# Substitutions in a minibinder against an Arenibacter DUF4920 protein

Target, a DUF4920 domain-containing protein from Arenibacter (possibly one domain of it): MRQFNILIVTFMVFSACLAQNKPSVPTSAALINENYDYIGTQFDDSDAISSGQMLGNYEKMAKSDTLASRFSGLVTEVCMAKGCWMKLKLGNGKESMVKFKDYGFFVPQELVGKEVVVNGLAYVEEMSVGDQRHFARDAGKSEEEVAAIIMVEKKYAFEADGVLIKK

Starting design, a 73-residue minibinder: GNENLLDRDRQETAVFEFIDELIENSPTPLTAEQLYELTLEKLPEIRSPEQRERARKIARSMAKYEREQGKAQ

The predicted pose of the binder on its target:
Amino acid sequence: MRQFNILIVTFMVFSACLAQNKPSVPTSAALINENYDYIGTQFDDSDAISSGQMLGNYEKMAKSDTLASRFSGLVTEVCMAKGCWMKLKLGNGKESMVKFKDYGFFVPQELVGKEVVVNGLAYVEEMSVGDQRHFARDAGKSEEEVAAIIMVEKKYAFEADGVLIKK
Amino acid sequence: GNENLLDRDRQETAVFEFIDELIENSPTPLTAEQLYELTLEKLPEIRSPEQRERARKIARSMAKYEREQGKAQ
Repeated sequence: MRQFNILIVTFMVFSACLAQNKPSVPTSAALINENYDYIGTQFDDSDAISSGQMLGNYEKMAKSDTLASRFSGLVTEVCMAKGCWMKLKLGNGKESMVKFKDYGFFVPQELVGKEVVVNGLAYVEEMSVGDQRHFARDAGKSEEEVAAIIMVEKKYAFEADGVLIKK
Repeated sequence: GNENLLDRDRQETAVFEFIDELIENSPTPLTAEQLYELTLEKLPEIRSPEQRERARKIARSMAKYEREQGKAQ
């Protein structure tokens, strides 16, 4: 905003060169590209919590709660068709069933055994006693085993809009 | 909800698997509407408006994916 000429066309060129050619600090996107591949919406891992912390959050959530979350976890299973879902290990034999927003992208089978970061919405879903008994009968469980089902089962789910895959 | 969550997960997987099979076995590209209609024929348990909408979204997504892969261009 100063002097134009100096002020002159040359000064304008000088200012433009400085603005355009100034070395920049690498952006979050550039740092993500060095350390991660991504699928879906790109994001960074700066606020990602561990899978164990995410399990703690799931355990506090009620049916119909949603929680915006970003967490890392080990991929234990990927859908055999097009990688339409994946499962992330949480600990204590628990897992998060990860589906992709609007079915808009898929993940490769090669993710099994890899650490990923997911961004999206965590949900807790419940399977009623009636439904659990129905599935137990379909699986060939005895009537005694079916009758022992008396409590709702919580299921941890996640709708991801993006996935980071550590290089 | 009470939509049989395990049934929903199994149903979505079945839709993905069936459409993947249709695409693989079809000598020509199928449209999203063709994939959807064939899915409803094969999986008659897809009945509710919500179930149908999920199946339609899956068919659209997989048809789009196939076009992008088949177009390598």

The target site combined loops (including Cys79, Lys82, Cys84, Trp85 and Asp102 to Phe106), strands (including Met97, Lys99, Glu125 and Met127) and the helical Phe135. The binder met it with its N-terminal loop and helices 1 and 3. All structures and outcomes here came from structure prediction, and real binding may differ. Each design was built from, and compared with, the best so far, termed the working design.

## Asp20Pro and Tyr65Leu

Owing to Asp20Pro and Tyr65Leu, the predicted complex weakened. Asp20 in helix 1 had formed a salt bridge with target Lys82, whereas proline, which also tends to disrupt helices, made no steady contact. In helix 3, Leu65 still touched target Phe106 but lost the tyrosine's packing against Lys82. Both changes thus withdrew partners from one lysine, a plausible cause. The starting design was retained.

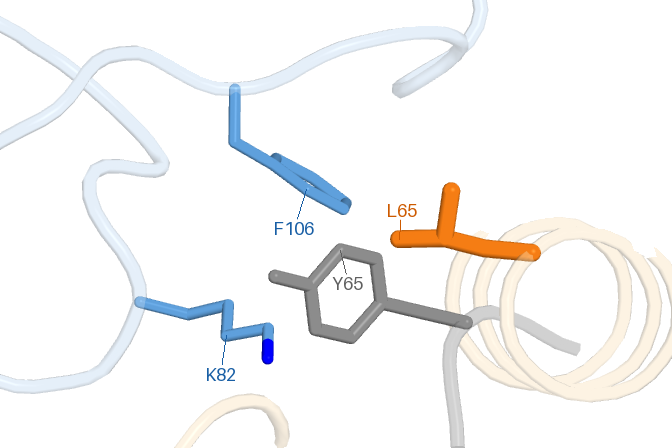
Tyr65Leu beside target Lys82 and Phe106, with the old side chain in gray, the new one in orange and target residues in blue. In every panel, a dashed line is a polar contact in that particular model; the text counts only contacts that most of the models share.

## Asp9Glu and Asp20Leu

When introduced into this binder, Asp9Glu and Asp20Leu impaired predicted binding. The variant could not be placed reliably on the target. Asp9 in helix 1 had paired with target Lys99, and glutamate kept that charge on a longer arm, while leucine removed the charge facing target Lys82. Either salt bridge may have suffered, and the pair was dropped.

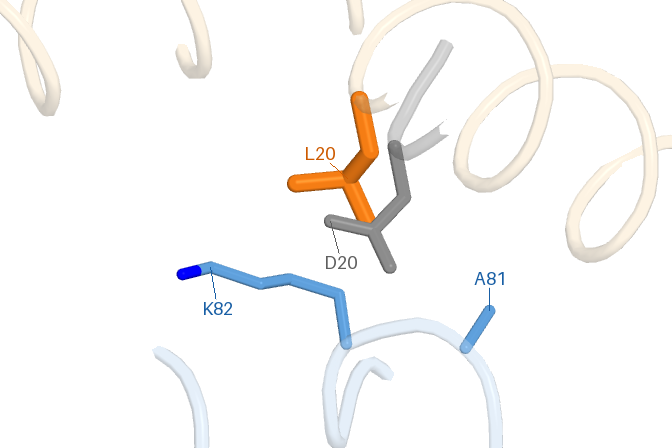
Asp20Leu near target Ala81 and Lys82.

## Leu6Gln and Ser61Arg

The modelled interaction made by the Leu6Gln and Ser61Arg variant lost strength against the working design. Leu6 in the N-terminal loop had rested on target Met127 and Phe135, a nonpolar patch less suited to glutamine. Ser61 in helix 3 had hydrogen-bonded to the backbone of target Tyr103, where arginine may have been too bulky. With no dependable pose, both explanations remained inferences, and neither substitution was kept.

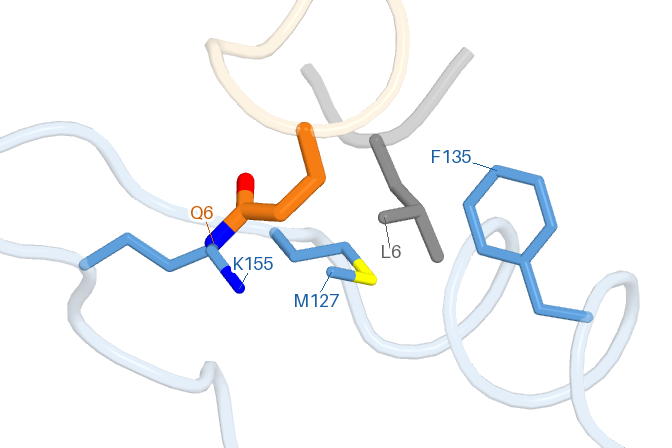
Leu6Gln, overlaid on the earlier design's pose, with target Met127, Phe135 and Lys155.

## Glu12Ile and Phe16Met

As a result of Glu12Ile and Phe16Met, much predicted affinity was lost. Glu12 in helix 1 had formed a salt bridge with target Lys99 and a hydrogen bond with target Tyr103, neither possible for an isoleucine side chain. One turn along, flexible methionine replaced a ring that had lain against target Cys84, Tyr103 and Phe106. The variant's placement was uncertain, and it was discarded.

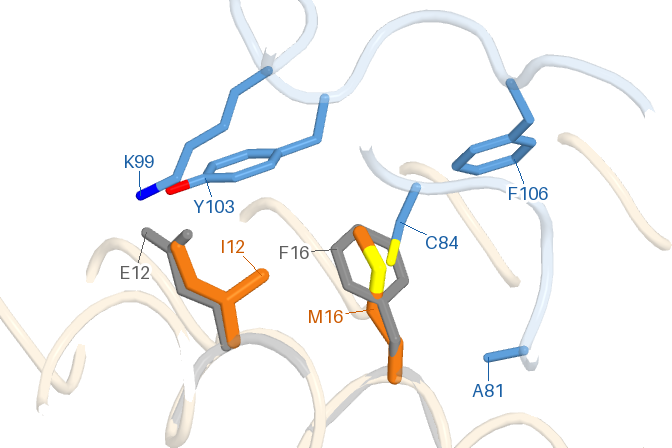
Phe16Met and Glu12Ile, overlaid on the earlier design's pose, with target Ala81, Cys84, Lys99, Tyr103 and Phe106.

## Phe16Leu and Asp20Tyr

Relative to the working design, Phe16Leu and Asp20Tyr gave a poorer predicted binder, with no convincing pose. Leucine kept position 16 nonpolar but changed its shape, and tyrosine could not replace the ionic pairing with target Lys82. The share of each was unresolved, and the starting design remained in place.

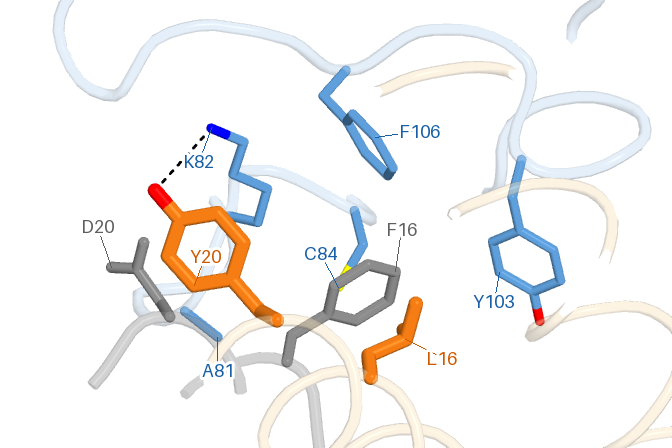
Phe16Leu and Asp20Tyr among target Ala81, Lys82, Cys84, Tyr103 and Phe106.

## Thr13Val and Glu17Ala

If Thr13Val and Glu17Ala were introduced, binding was predicted to improve. In helix 1, Thr13 had hydrogen-bonded to target Trp85, whereas the similarly sized but nonpolar valine packed against target Cys79. Position 17 only grazed target Ala81 before and after. Elsewhere, binder Phe16 gained contact with target Lys82, and binder Leu6 lost target Met127. Valine's nonpolar contact or alanine's preference for helices may have helped. This became the working design.

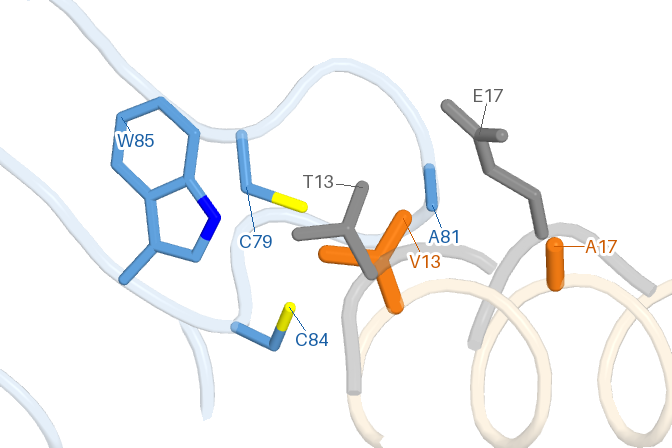
Thr13Val and Glu17Ala with target Cys79, Ala81, Cys84 and Trp85.

## Asn4Gln and Phe16Ile

Owing to Asn4Gln and Phe16Ile, the predicted complex strengthened. In the N-terminal loop, Asn4 had touched target Asp131 and Phe135, while the longer glutamine lay against Met127 and Phe135. Ile16 kept target Cys84 but gave up Lys82 and Tyr103.

The pose also shifted. Binder Leu5 moved from target Glu125 onto Trp85 and Met97, binder Leu6 exchanged target Phe135 for Glu125, and binder Ser61 lost its hydrogen bond to the target Tyr103 backbone. The more hydrophobic seat for Leu5 may have outweighed the losses, though neither substitution could be credited alone. Both were carried forward in the new working design.

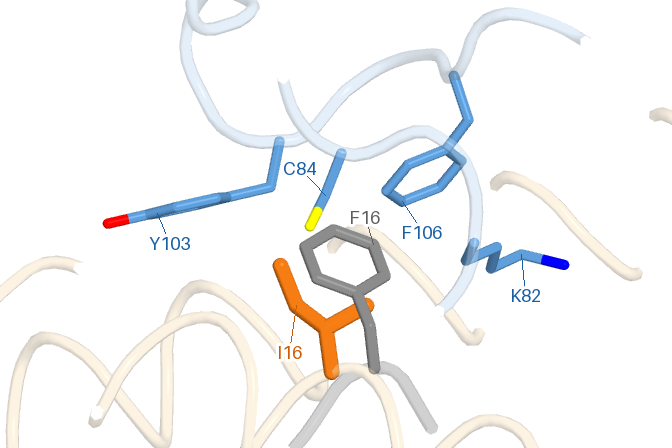
Phe16Ile with target Lys82, Cys84, Tyr103 and Phe106.

## Arg8Lys and Ser61Asn

When introduced together, Arg8Lys and Ser61Asn impaired modelled binding. Like the arginine, Lys8 in helix 1 formed a salt bridge with target Glu125 and sat near the like-charged target Lys99. Asn61 preserved the serine's hydrogen bond, now to the backbone of target Asp102, but packed on Asp102 instead of Tyr103. Binder Lys57 also lost Tyr103, so poorer coverage of that ring was a possible cause. Neither change was adopted.

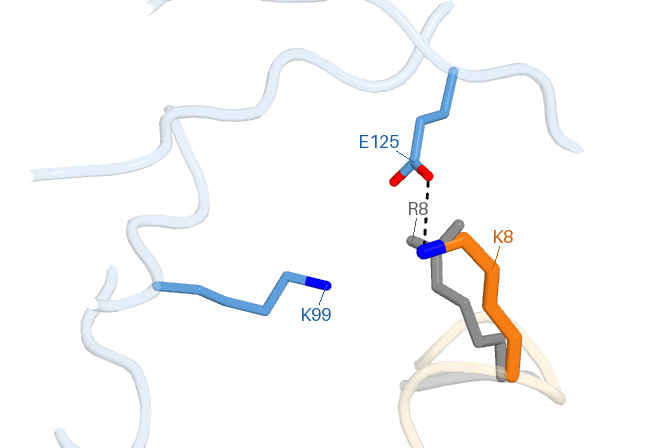
Arg8Lys with target Lys99 and Glu125.

## Gln4Gly and Ala17Glu

The predicted interaction made by the Gln4Gly and Ala17Glu variant fell short of the working design's. Glycine only brushed target Met127, Phe135 and Lys155, giving up the glutamine's packing and probably loosening the loop. The restored Glu17 packed against target Ala81, and the backbone of binder Gly1 gained a hydrogen bond to target Glu77. These gains apparently did not compensate, so Gln4 and Ala17 stayed.

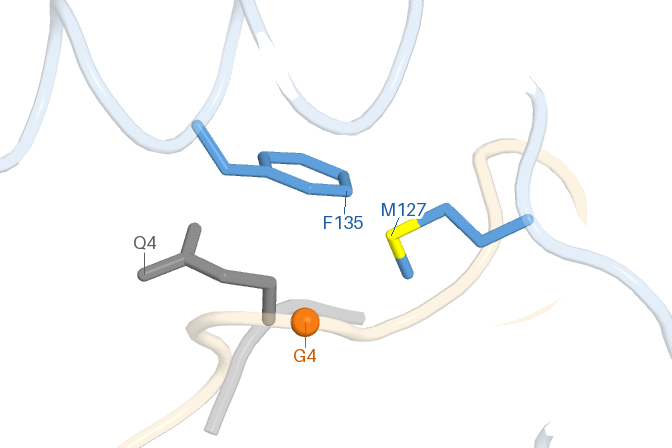
Gln4Gly beside target Met127 and Phe135.

## Asp20Gln and Ile58Glu

As a result of Asp20Gln and Ile58Glu, predicted affinity fell sharply, and no reliable pose emerged. Glutamine was polar but lacked the charge that had paired with target Lys82. Ile58 in helix 3 had packed against target Tyr103, and a carboxylate would probably be costly to bury there. The pair was rejected.

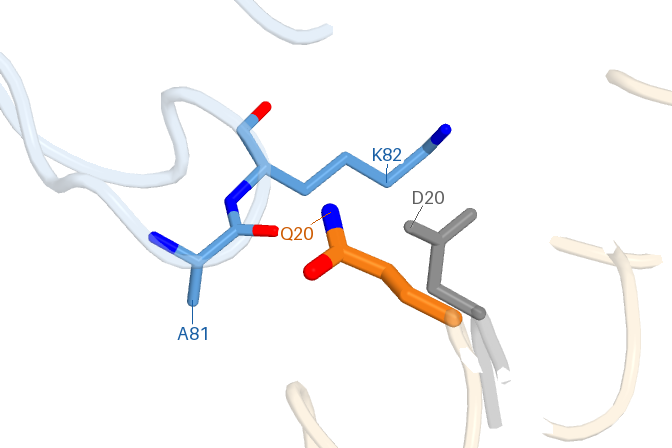
Asp20Gln, overlaid on the earlier design's pose, with target Ala81 and Lys82.

## Arg54Glu and Lys57Arg

Relative to the working design, Arg54Glu and Lys57Arg in helix 3 made a weaker predicted binder. Arg54 had only skimmed target Tyr103, whereas glutamate packed against it and formed a hydrogen bond. However, Lys57 had touched Tyr103 and formed a salt bridge with target Asp102, and arginine held no steady contact despite the same charge. Binder Leu6 also lost target Glu125 and Met127, and binder Asp9 lost target Met97. The losses seemed to dominate, and the working design was unchanged.

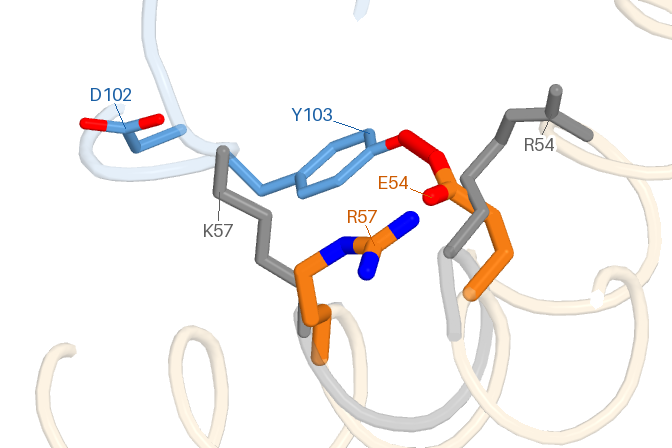
Lys57Arg and Arg54Glu with target Asp102 and Tyr103.

## Asp9Glu and Glu12Asn

If Asp9Glu and Glu12Asn were introduced, binding was expected to weaken greatly. Both original acids had paired with target Lys99. Asparagine was shorter and neutral, while a longer acid at position 9 might have fitted poorly beside target Met97 and the like-charged Glu125. Without a trustworthy pose this could not be confirmed, and the variant was set aside.

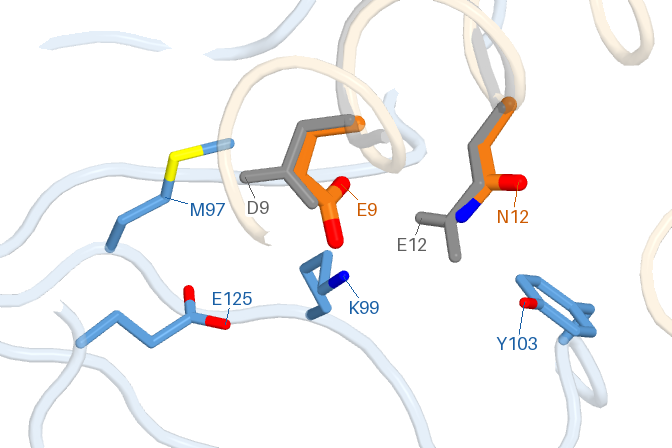
Asp9Glu and Glu12Asn, overlaid on the earlier design's pose, with target Met97, Lys99, Tyr103 and Glu125.

## Leu5Phe and Ile16Leu

Owing to Leu5Phe and Ile16Leu, the predicted complex weakened markedly, and its arrangement became uncertain. Phenylalanine may have been too large for the place Leu5 occupied against target Trp85 and Met97. Leucine moved the branch point of the side chain that had touched target Cys84. Both substitutions were hydrophobic, suggesting that shape mattered, and neither was retained.

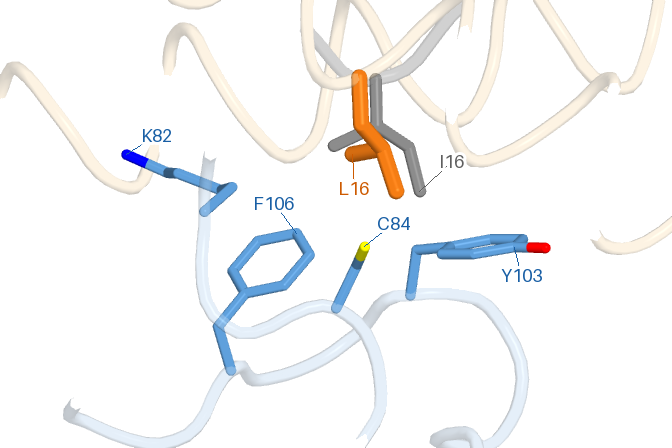
Ile16Leu with target Lys82, Cys84, Tyr103 and Phe106.

## Glu12Ser and Asp20Tyr

When introduced into the working design, Glu12Ser and Asp20Tyr severely impaired predicted binding. The binder had no well-defined position on the target. The substitutions removed the acids that had paired with target Lys99 and Lys82, and serine was probably too short to keep the hydrogen bond to target Tyr103. Both acids were kept.

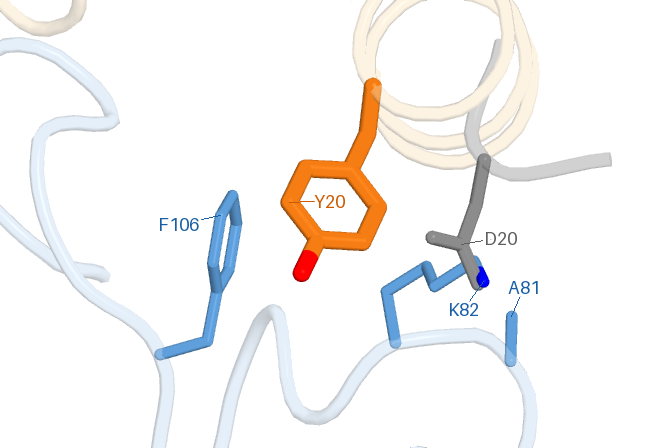
Asp20Tyr near target Ala81, Lys82 and Phe106.

## Glu3Asp and Ile16Thr

The modelled interaction made by the Glu3Asp and Ile16Thr variant lost much of the working design's strength. Glu3 in the N-terminal loop had sat near target Glu77, and aspartate preserved that like charge. Threonine kept isoleucine's branching but offered target Cys84 a smaller, more polar side chain. That seemed the likelier cause, although no reliable pose supported it. The pair was discarded.

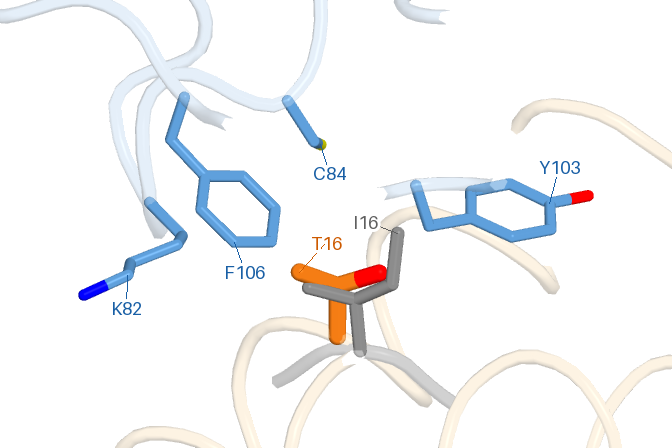
Ile16Thr with target Lys82, Cys84, Tyr103 and Phe106.

## Leu5Gln and Asp9Ile

As a result of Leu5Gln and Asp9Ile, predicted affinity dropped steeply. Leu5 had rested on target Trp85 and Met97, and Asp9 had paired with target Lys99. The binder now adopted a different pose, with Gln5 hydrogen-bonded to target Thr66 and Ile9 against target Tyr123 and Glu159. Swapping polar and nonpolar character at these positions probably spoiled the original fit, and the working design stood.

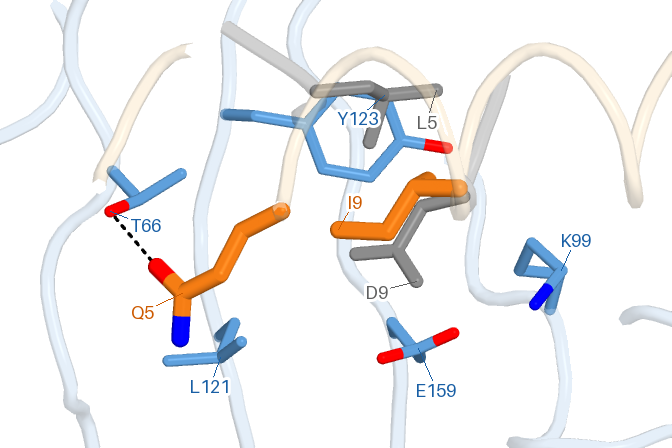
Asp9Ile and Leu5Gln, with the old binder overlaid on the new pose, near target Thr66, Lys99, Leu121, Tyr123 and Glu159.

## The final design

The best design carried Asn4Gln, Thr13Val, Phe16Ile and Glu17Ala. It was predicted to bind far better than the starting design, with a confidently modelled interface.

Final sequence: GNEQLLDRDRQEVAVIAFIDELIENSPTPLTAEQLYELTLEKLPEIRSPEQRERARKIARSMAKYEREQGKAQ

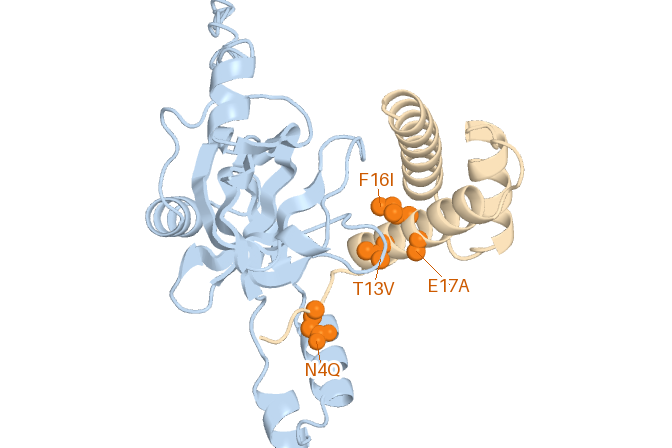
The final complex, with the target in pale blue, the binder in pale orange and side chains differing from the start as orange spheres.

## What the target wanted from a binder

Because substitutions came in pairs, preferences at single positions were inferences. The predictions favored acids facing the target's lysines: binder Asp9 and Glu12 at Lys99, and binder Asp20 at Lys82, which binder Glu66 also engaged. Every design that replaced Asp9, Glu12 or Asp20 fared worse. Binder Arg8 and Lys57 supplied positive partners for target Glu125 and Asp102.

They also favored nonpolar side chains of suitable shape: binder Leu5 on target Trp85 and Met97, binder Leu6 on target Met127, and the β-branched binder Val13 and Ile16 on target Cys79 and Cys84. Binder Gln4 covered target Met127 and Phe135, with a small alanine at peripheral position 17. In helix 3, Ile58 and the compact Ser61 lay against target Tyr103, while Met62 and Tyr65 covered target Lys82 and Phe106.

The predictions argued against removing the lysine-facing acids, placing polar groups at binder positions 5, 6, 16 or 58, and enlarging position 61. Even conservative exchanges, such as Asp9Glu, Lys57Arg and Ile16Leu, appeared only in designs predicted to bind less well, suggesting that length and branching needed preserving along with charge and hydrophobicity.